Nanobody design against a Bacillaceae BMC domain-containing protein

Target, a BMC domain-containing protein from Bacillaceae: MKRSLGLIEVIGTVTAMIAIDAMSKHAFVEVIKVEEAGSGLLTIMIEGDLASVQAALEVGATQASHHGEVVTMKSIPKPDDKMYGKLIPDKEGDSA

Starting nanobody, numbered sequentially like the target: QVQLQESGGGLVQPGGSLRLSCAASGSISSKTLVGWYRQAPGKQREPVAISVSSDNTIYAEPVKGRFTISRDNAQNKVYLQMNSLKPEDTAVYYCWLIDRATRSESWGQGTQVTVSS

The predicted pose of the binder on its target:
Amino acid sequence: MKRSLGLIEVIGTVTAMIAIDAMSKHAFVEVIKVEEAGSGLLTIMIEGDLASVQAALEVGATQASHHGEVVTMKSIPKPDDKMYGKLIPDKEGDSA
Amino acid sequence: QVQLQESGGGLVQPGGSLRLSCAASGSISSKTLVGWYRQAPGKQREPVAISVSSDNTIYAEPVKGRFTISRDNAQNKVYLQMNSLKPEDTAVYYCWLIDRATRSESWGQGTQVTVSS
């Protein structure tokens, strides 16, 4: 049941929110995490089948670029469980 | 199709608080993205807060630390707690969601918030 991941990094919270809105409307993907890295940089992580992830990233980047800067886009086909856990760490007692 | 109805808007003085509520006609699940947008006179509608999950939210920079989005999935409600309100928060506030099961976007009709001395 492993799905592909997509990452898009943008500058500015409103730009990130526009990307989230666009990606959620144009492809069957799940927005699973938004992470703020400081200095206005935000990383948005999505999950779905690879085609949906790639389509969502394209639409999200296009719409976000109308409002701000898109820094990075990346898709990761079917990441293994170790990579998935590193990209989406949560309640395992990780202090990071 | 999920229908949304906002309530809780009104006139408030600077520094005051309001809590907006949004009732959804259908089920809200942990996989439903919910959010709030606002539109000030003469401006484009802009996102204010988006909840991906109960502990993963994003806020527009002007409202960080002052606004809190929350949800009650059992009652199909979304909330926006607005504290330390400023005149620049004056806008019509819209509830928004994406239902992953139907892939449909839903908007409320809006509730006016006016912050004025």
């Amino acid at each position: 049941m492993k799905r592909s991941l997509g990452l898009i990094e943008v500058i500015g919270t409103v730009t990130a929110m526009i990307a989230i809105d666009a990606m959620s409307k144009h492809a069957f993907v799940e927005v699973i995490k938004v992470e703020e890295a400081g200095s206005g940089l935000l990383t948005i992580m999505i999950e779905g089948d690879l085609a949906s992830v790639q389509a969502a990233l394209e639409v999200g980047a296009t719409q976000a670029s109308h409002h701000g800067e898109v820094v990075t886009m990346k898709s990761i086909p079917k990441p293994d469980d170790k990579m998935y856990g590193k990209l989406i760490p949560d309640k395992e007692g990780d202090s990071a | 199709q999920v229908q949304l109805q906002e309530s809780g808007g009104g006139l408030v003085q600077p520094g005051g608080s309001l809590r907006l509520s949004c009732a959804a006609s259908g089920s809200i699940s942990s996989k439903t993205l919910v959010g709030w947008y606002r539109q000030a006179p003469g401006k484009q509608r802009e996102p204010v807060a988006i909840s991906v999950s109960s502990d993963n939210t994003i806020y527009a920079e002007p409202v960080k630390g002052r606004f809190t989005i929350s949800r009650d999935n059992a009652q199909n409600k979304v909330y926006l707690q607005m504290n330390s309100l400023k005149p620049e928060d004056t806008a019509v506030y819209y509830c928004w969601l994406i239902d992953r099961a139907t892939r449909s976007e839903s908007w409320g009709q809006g509730t006016q918030v006016t912050v004025s001395s």

All structures and binding effects described here are predicted by computation, and none has been measured.

Trial 1. V52I lengthens a CDR2 side chain that rests against target Val31. Predicted affinity increases, and the variant replaces the starting design as the incumbent, the best design so far. Ile52 keeps that contact and also reaches target Ile20 and Ile32, so the extra carbon probably fills spare room on a hydrophobic surface.

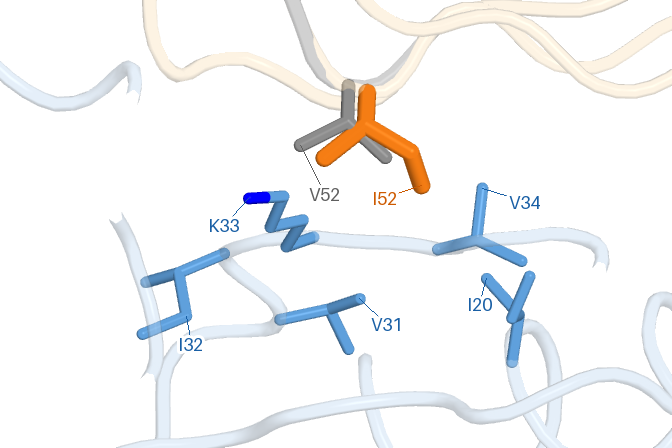
V52I beside target Ile20 and Val31 to Val34, with the old side chain gray, the new one orange and target residues blue. Here and below, any dashes link polar atoms that lie close in one sampled model; a bond that most other predictions lack is treated as absent in the text.

Trial 2. R100Q replaces a CDR3 arginine that forms a salt bridge with target Glu30. The calculation strongly favors the mutation, and it is carried forward. Gln100 lies against target Glu30 and Val31 and hydrogen-bonds to the Val31 backbone. Binder Lys31 takes over the salt bridge, although binder Trp96 leaves target Asp21. The likely benefit is a new bond to the strand while Glu30 keeps a charged partner.

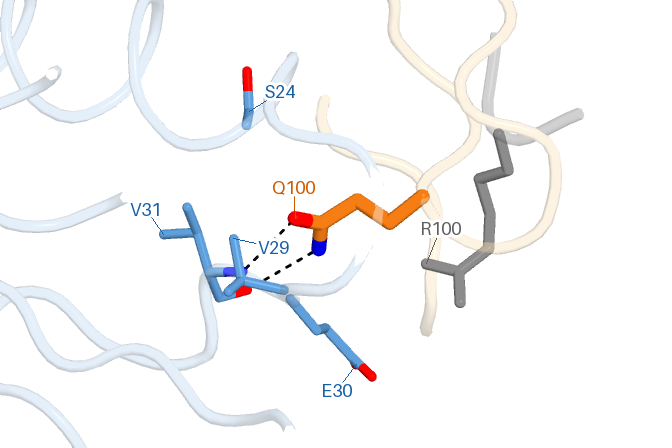
R100Q with target Ser24, Val29, Glu30 and Val31.

Trial 3. E105D shortens a CDR3 glutamate that pairs with target Lys25 and sits near the like charge of target Asp21. It ranks far worse than the incumbent. Asp105 retains the same interactions, and binder Arg103 shifts from target Ala27 toward Ser24. These contacts do not explain so large a decline.

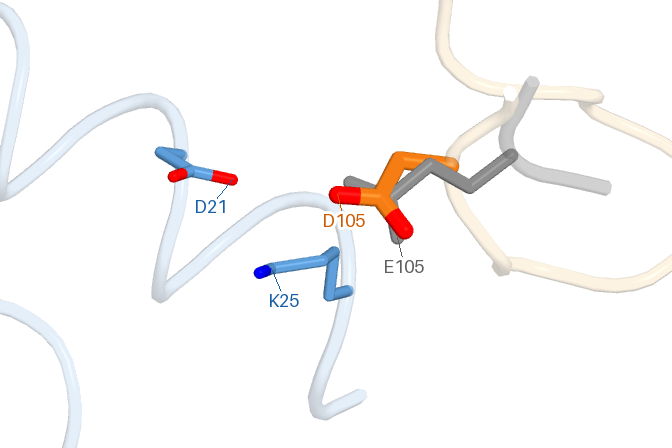
E105D with target Asp21 and Lys25.

Trial 4. I58Q puts an amide in CDR2, where isoleucine touches target Thr13, Met17, Val34 and Leu42. Predicted affinity decreases sharply. Gln58 loses only Thr13, but its polar tip is probably a poor match for the remaining nonpolar neighbors.

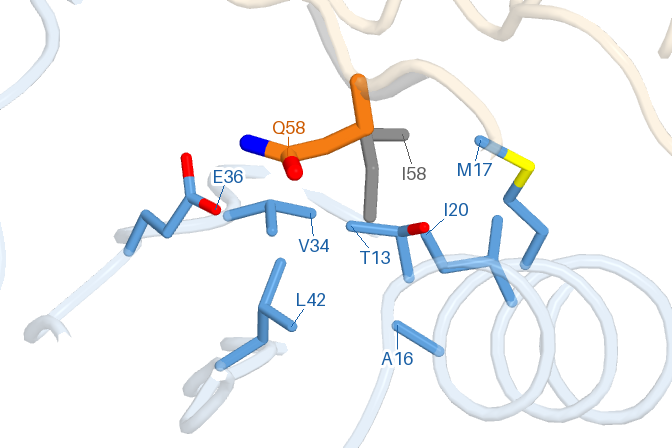
I58Q with target Thr13, Met17, Val34 and Leu42.

Trial 5. E105K reverses the charge of the binder glutamate that bridges to target Lys25 near Asp21. The calculation strongly disfavors it. Lys105 still touches Lys25, but the salt bridge is gone, as are the contacts of binder Ile98 with Lys25 and binder Ile58 with target Leu42. Relief of repulsion from Asp21 apparently cannot compensate. Since aspartate also fares badly, both charge and reach may matter.

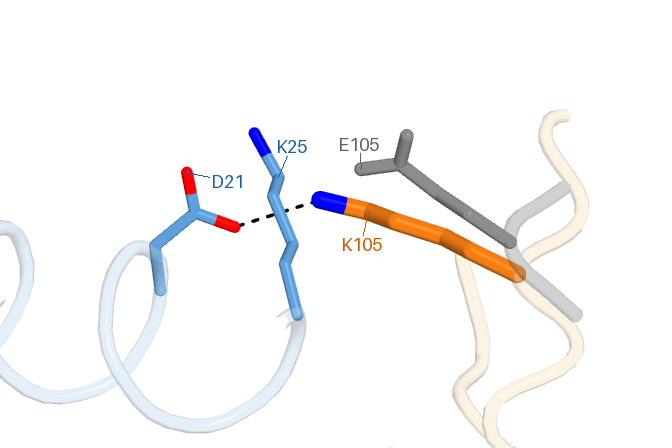
E105K with target Asp21 and Lys25.

Trial 6. I98D introduces an acid in CDR3, where isoleucine lies against target Ser24 and Lys25 on a helix. The variant ranks far worse. The calculation finds no reliable binding arrangement, so new contacts cannot be read. Plausibly, a short, charged side chain cannot replace nonpolar packing here, even with a lysine nearby.

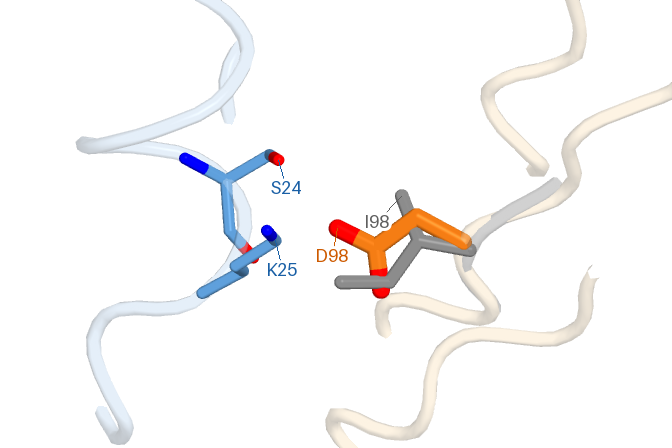
I98D laid onto the incumbent's pose, with target Ser24 and Lys25.

Trial 7. I58M offers an unbranched nonpolar side chain in place of the isoleucine touching target Thr13, Met17, Val34 and Leu42. Predicted affinity decreases, though less than with glutamine. Met58 trades Thr13 and Leu42 for target Ala16 and Ile20, and binder Glu61 loses its backbone hydrogen bond to Thr13. Shape seems to count as well as hydrophobicity.

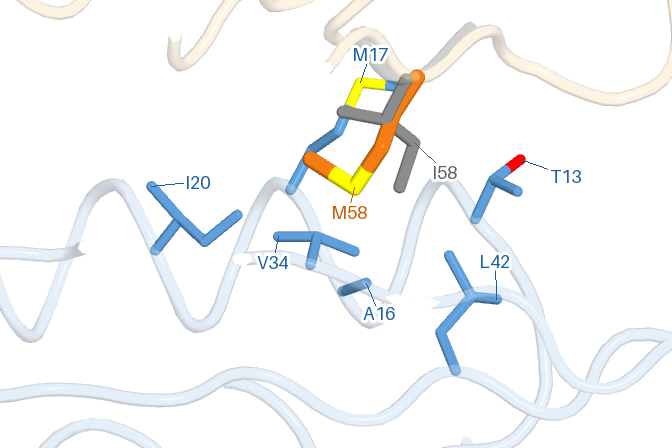
I58M with target Thr13, Ala16, Met17, Ile20, Val34 and Leu42.

Trial 8. R103I replaces a CDR3 arginine that touches target Ala27 and hydrogen-bonds to its backbone. This mutation is heavily disfavored by the calculation, and the position of the nanobody becomes uncertain. An isoleucine side chain cannot donate a hydrogen bond, which may be what this target loop requires.

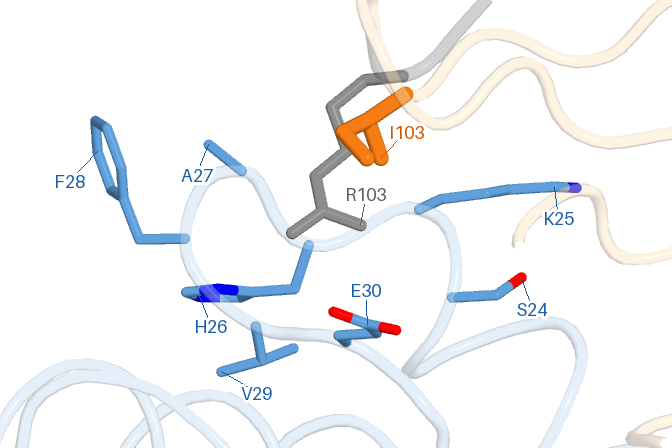
R103I laid onto the incumbent's pose, with target Ser24 to Glu30.

Trial 9. R103W places a large aromatic ring at the same site, where arginine bonds to the backbone of target Ala27. Predicted affinity is essentially unchanged, and the incumbent stays. Trp103 spreads over target Lys25 to Phe28 and hydrogen-bonds to the His26 and Val29 backbones. Retaining a donor may explain why it is tolerated, but the broader contact brings no net gain.

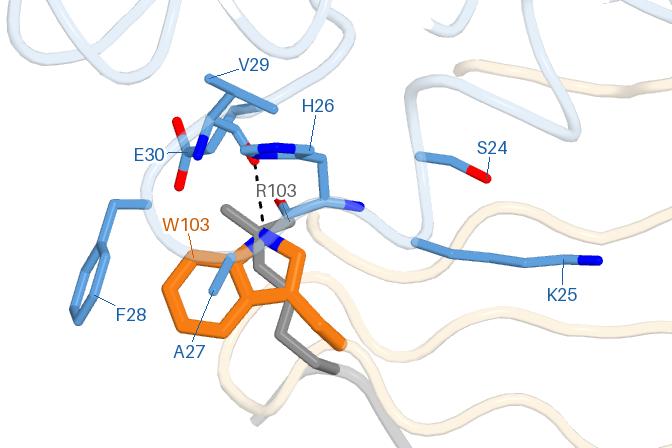
R103W with target Ser24 to Glu30.

Trial 10. K31R exchanges one base for another in CDR1, where lysine pairs with target Glu30. The variant ranks about level with the incumbent and is not retained. Arg31 makes the same salt bridge, suggesting that either positive group serves.

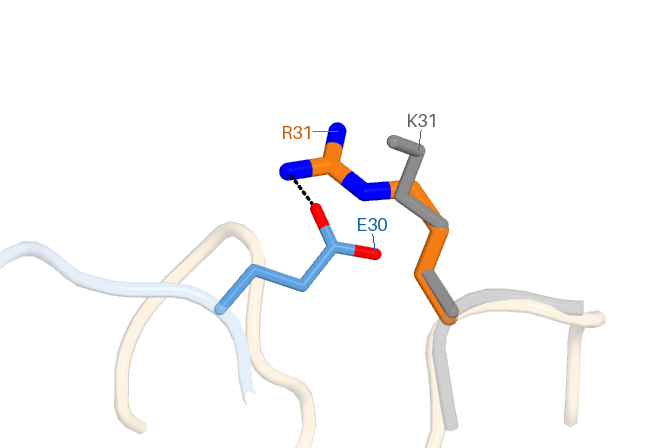
K31R with target Glu30.

Trial 11. I58R brings a long, charged side chain to the site where binder isoleucine meets target Thr13, Met17, Val34 and Leu42. A large decrease in predicted affinity follows. Arg58 keeps only Val34, adding a hydrogen bond to its backbone. Elsewhere, binder Tyr37 and Glu61 lose their hydrogen bonds to target Asp21 and Thr13. Arginine probably fits the nonpolar patch poorly enough to disturb the surrounding interface.

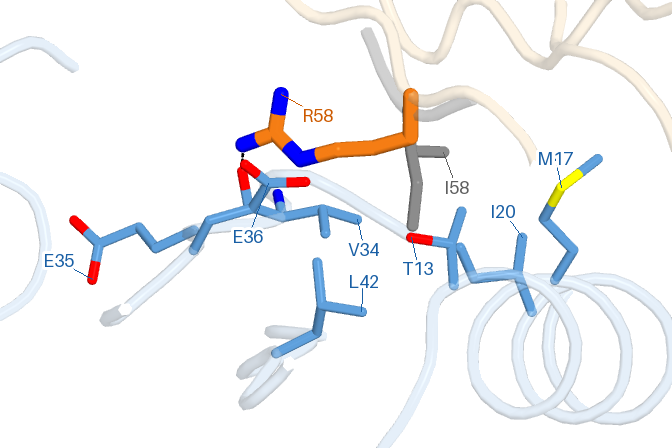
I58R with target Thr13, Met17, Val34, Glu36 and Leu42.

Trial 12. L33F enlarges a CDR1 leucine that only grazes target Ile20, Ser24 and Val31. It ranks far worse, and no dependable model of the complex emerges. Light contact need not mean free space: the rigid ring may crowd the target or the neighboring binder loops.

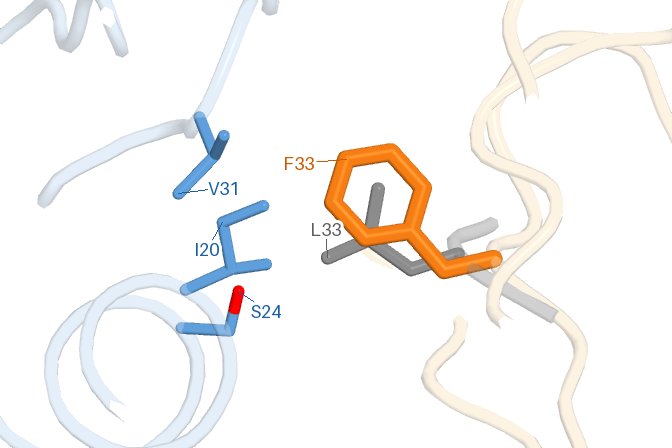
L33F with target Ile20, Ser24 and Val31.

Trial 13. R103K substitutes lysine for the CDR3 arginine bonded to the backbone of target Ala27. The calculation favors it, and it becomes the incumbent. Lys103 hydrogen-bonds to the backbones of target Ser24, His26 and Val29 while lying along Lys25 to Ala27. Its compact ammonium group probably fits among the carbonyls at the end of the helix better than the flat groups of arginine or tryptophan.

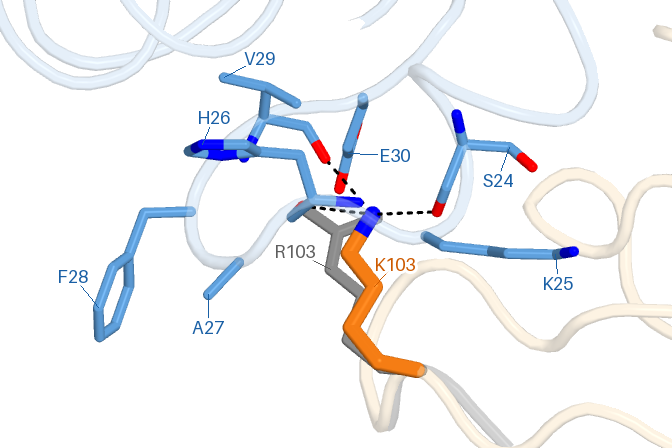
R103K with target Ser24 to Glu30.

Trial 14. L33R adds length and charge where binder leucine lightly brushes target Ile20, Ser24 and Val31. Predicted affinity decreases steeply. Arg33 gains a salt bridge with target Glu30 and a hydrogen bond to the Val31 backbone, but binder Ile52 loses target Lys33 and Val34, and binder Lys103 loses target Lys25. As with phenylalanine, the larger side chain may displace useful packing.

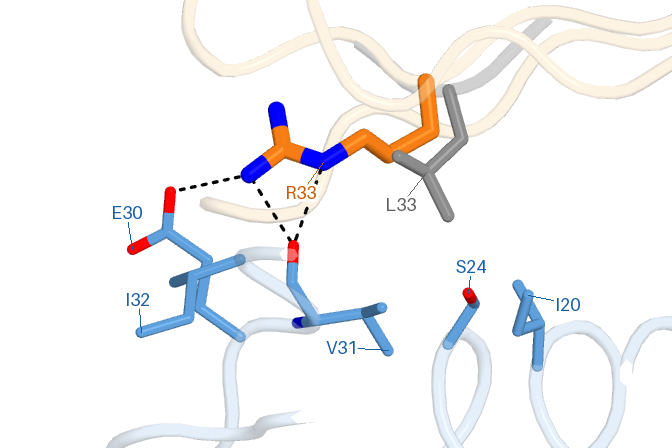
L33R with target Ile20, Ser24, Glu30, Val31 and Ile32.

Trial 15. D55E extends a CDR2 aspartate that touches Lys91, in a loop near the target's C terminus. The calculation shows no clear preference, so the incumbent stands. Glu55 makes no persistent contact with the target, which suggests that the Lys91 contact contributes little.

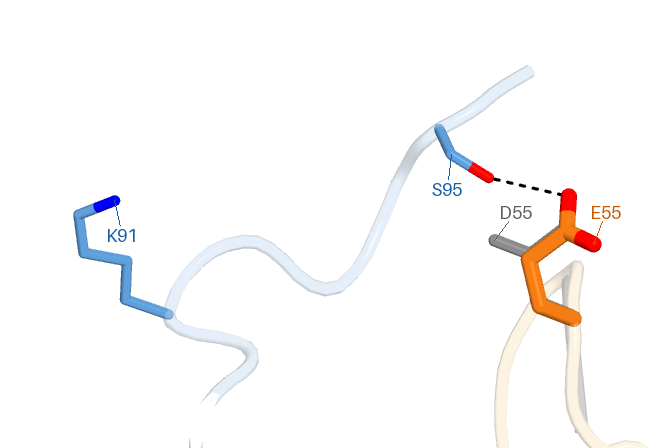
D55E with target Lys91 and Ser95.

Trial 16. D55N removes the charge from that aspartate beside target Lys91 while preserving its shape. Predicted affinity holds about steady, and the mutation is not kept. Asn55 also lacks a lasting target contact, so the negative charge appears dispensable.

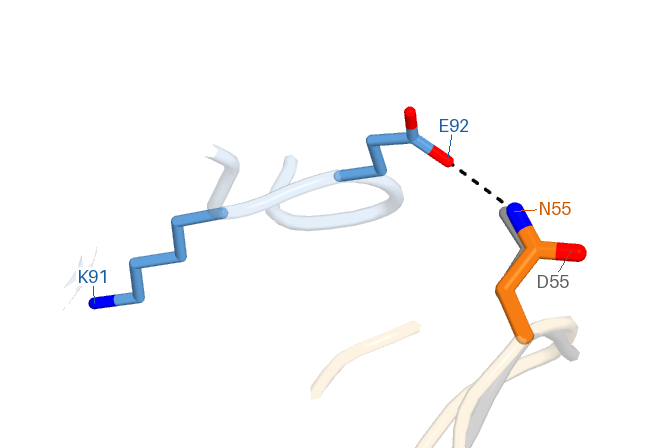
D55N with target Lys91 and Glu92.

Trial 17. N56W replaces a CDR2 asparagine that lies against target Lys33 and Val34 and hydrogen-bonds to the Val34 backbone. The variant ranks far worse. Trp56 touches both residues and target Glu35 too, but the hydrogen bond disappears. A small amide probably suits this exposed strand backbone better than a bulky ring.

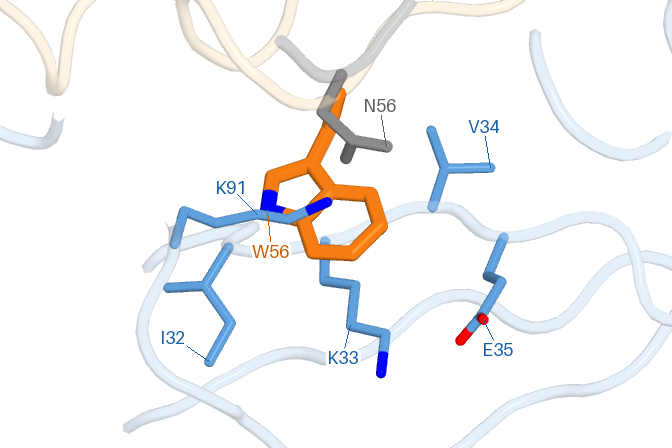
N56W with target Ile32 to Glu35 and Lys91.

Trial 18. D55T puts a branched side chain in place of the binder aspartate touching target Lys91. The calculation strongly disfavors it and cannot place the nanobody with confidence. Losing Lys91 is an unlikely cause, because glutamate and asparagine lose it without penalty. Branching next to the backbone may instead distort the CDR2 turn.

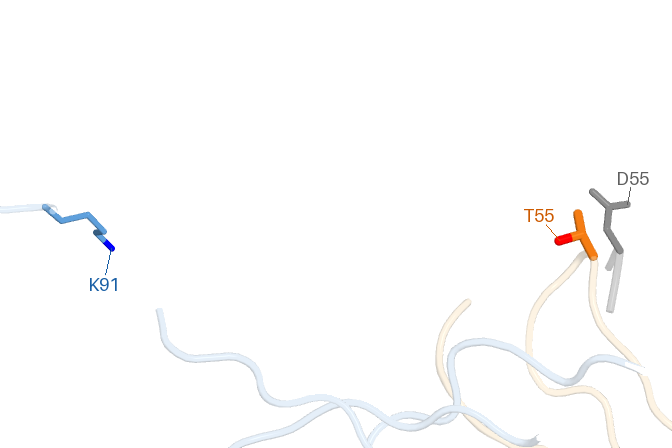
D55T with target Lys91.

Trial 19. I52G removes the CDR2 side chain that now spans target Val31 to Val34. Predicted affinity decreases greatly. Gly52 has no stable target contact, binder Ile50 loses target Ile20, and binder Lys103 shifts from target His26 toward Ala27 and Phe28. Together with the advantage of isoleucine over valine, this suggests that nonpolar volume here supports the interface, although glycine may also loosen the loop.

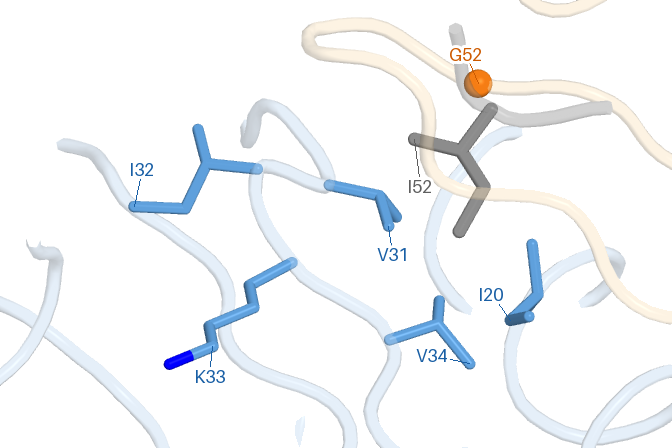
I52G with target Ile20 and Val31 to Val34.

The best design overall carries V52I, R100Q and R103K. It ranks far better than the starting nanobody, and its interface is predicted with confidence.

Final sequence: QVQLQESGGGLVQPGGSLRLSCAASGSISSKTLVGWYRQAPGKQREPVAISISSDNTIYAEPVKGRFTISRDNAQNKVYLQMNSLKPEDTAVYYCWLIDQATKSESWGQGTQVTVSS

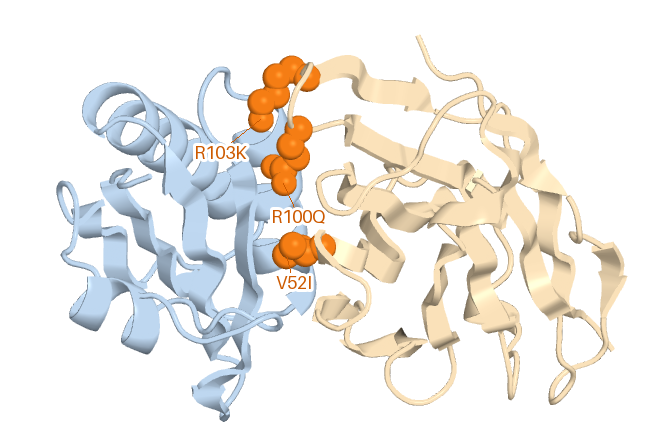
The final complex, with the target pale blue, the nanobody pale orange and the side chains that differ from the start as orange spheres.

For this target, the predictions favor well-fitted aliphatic side chains on its nonpolar surfaces. Binder Ile52 covers target Val31 to Val34, binder Ile58 meets target Thr13, Met17, Val34 and Leu42, and binder Ile98 rests on target Ser24 and Lys25. Around this packing, they favor hydrogen-bonding side chains that reach the target's backbone: binder Asn56 at Val34, Gln100 at Val31, and Lys103 at Ser24, His26 and Val29.

Among charges, the calculation prefers glutamate at binder position 105, opposite target Lys25, and accepts lysine or arginine at binder position 31, opposite target Glu30. Framework residues also participate in the model, though no trial mutates them: binder Tyr37 bonds to target Asp21, binder Pro47 touches target Val14 and Met17, the backbones of binder Tyr59 (at the end of CDR2) and Glu61 bond to target Thr13, and binder Lys64 pairs with target Glu36.

In the binder, the predictions argue against larger residues at 33, glycine at 52, threonine at 55, tryptophan at 56, polar or unbranched replacements at 58, an acid at 98, loss of the donor at 103, and shortening or charge reversal at 105. They favor a new contact chiefly when the existing packing and backbone hydrogen bonds survive alongside it.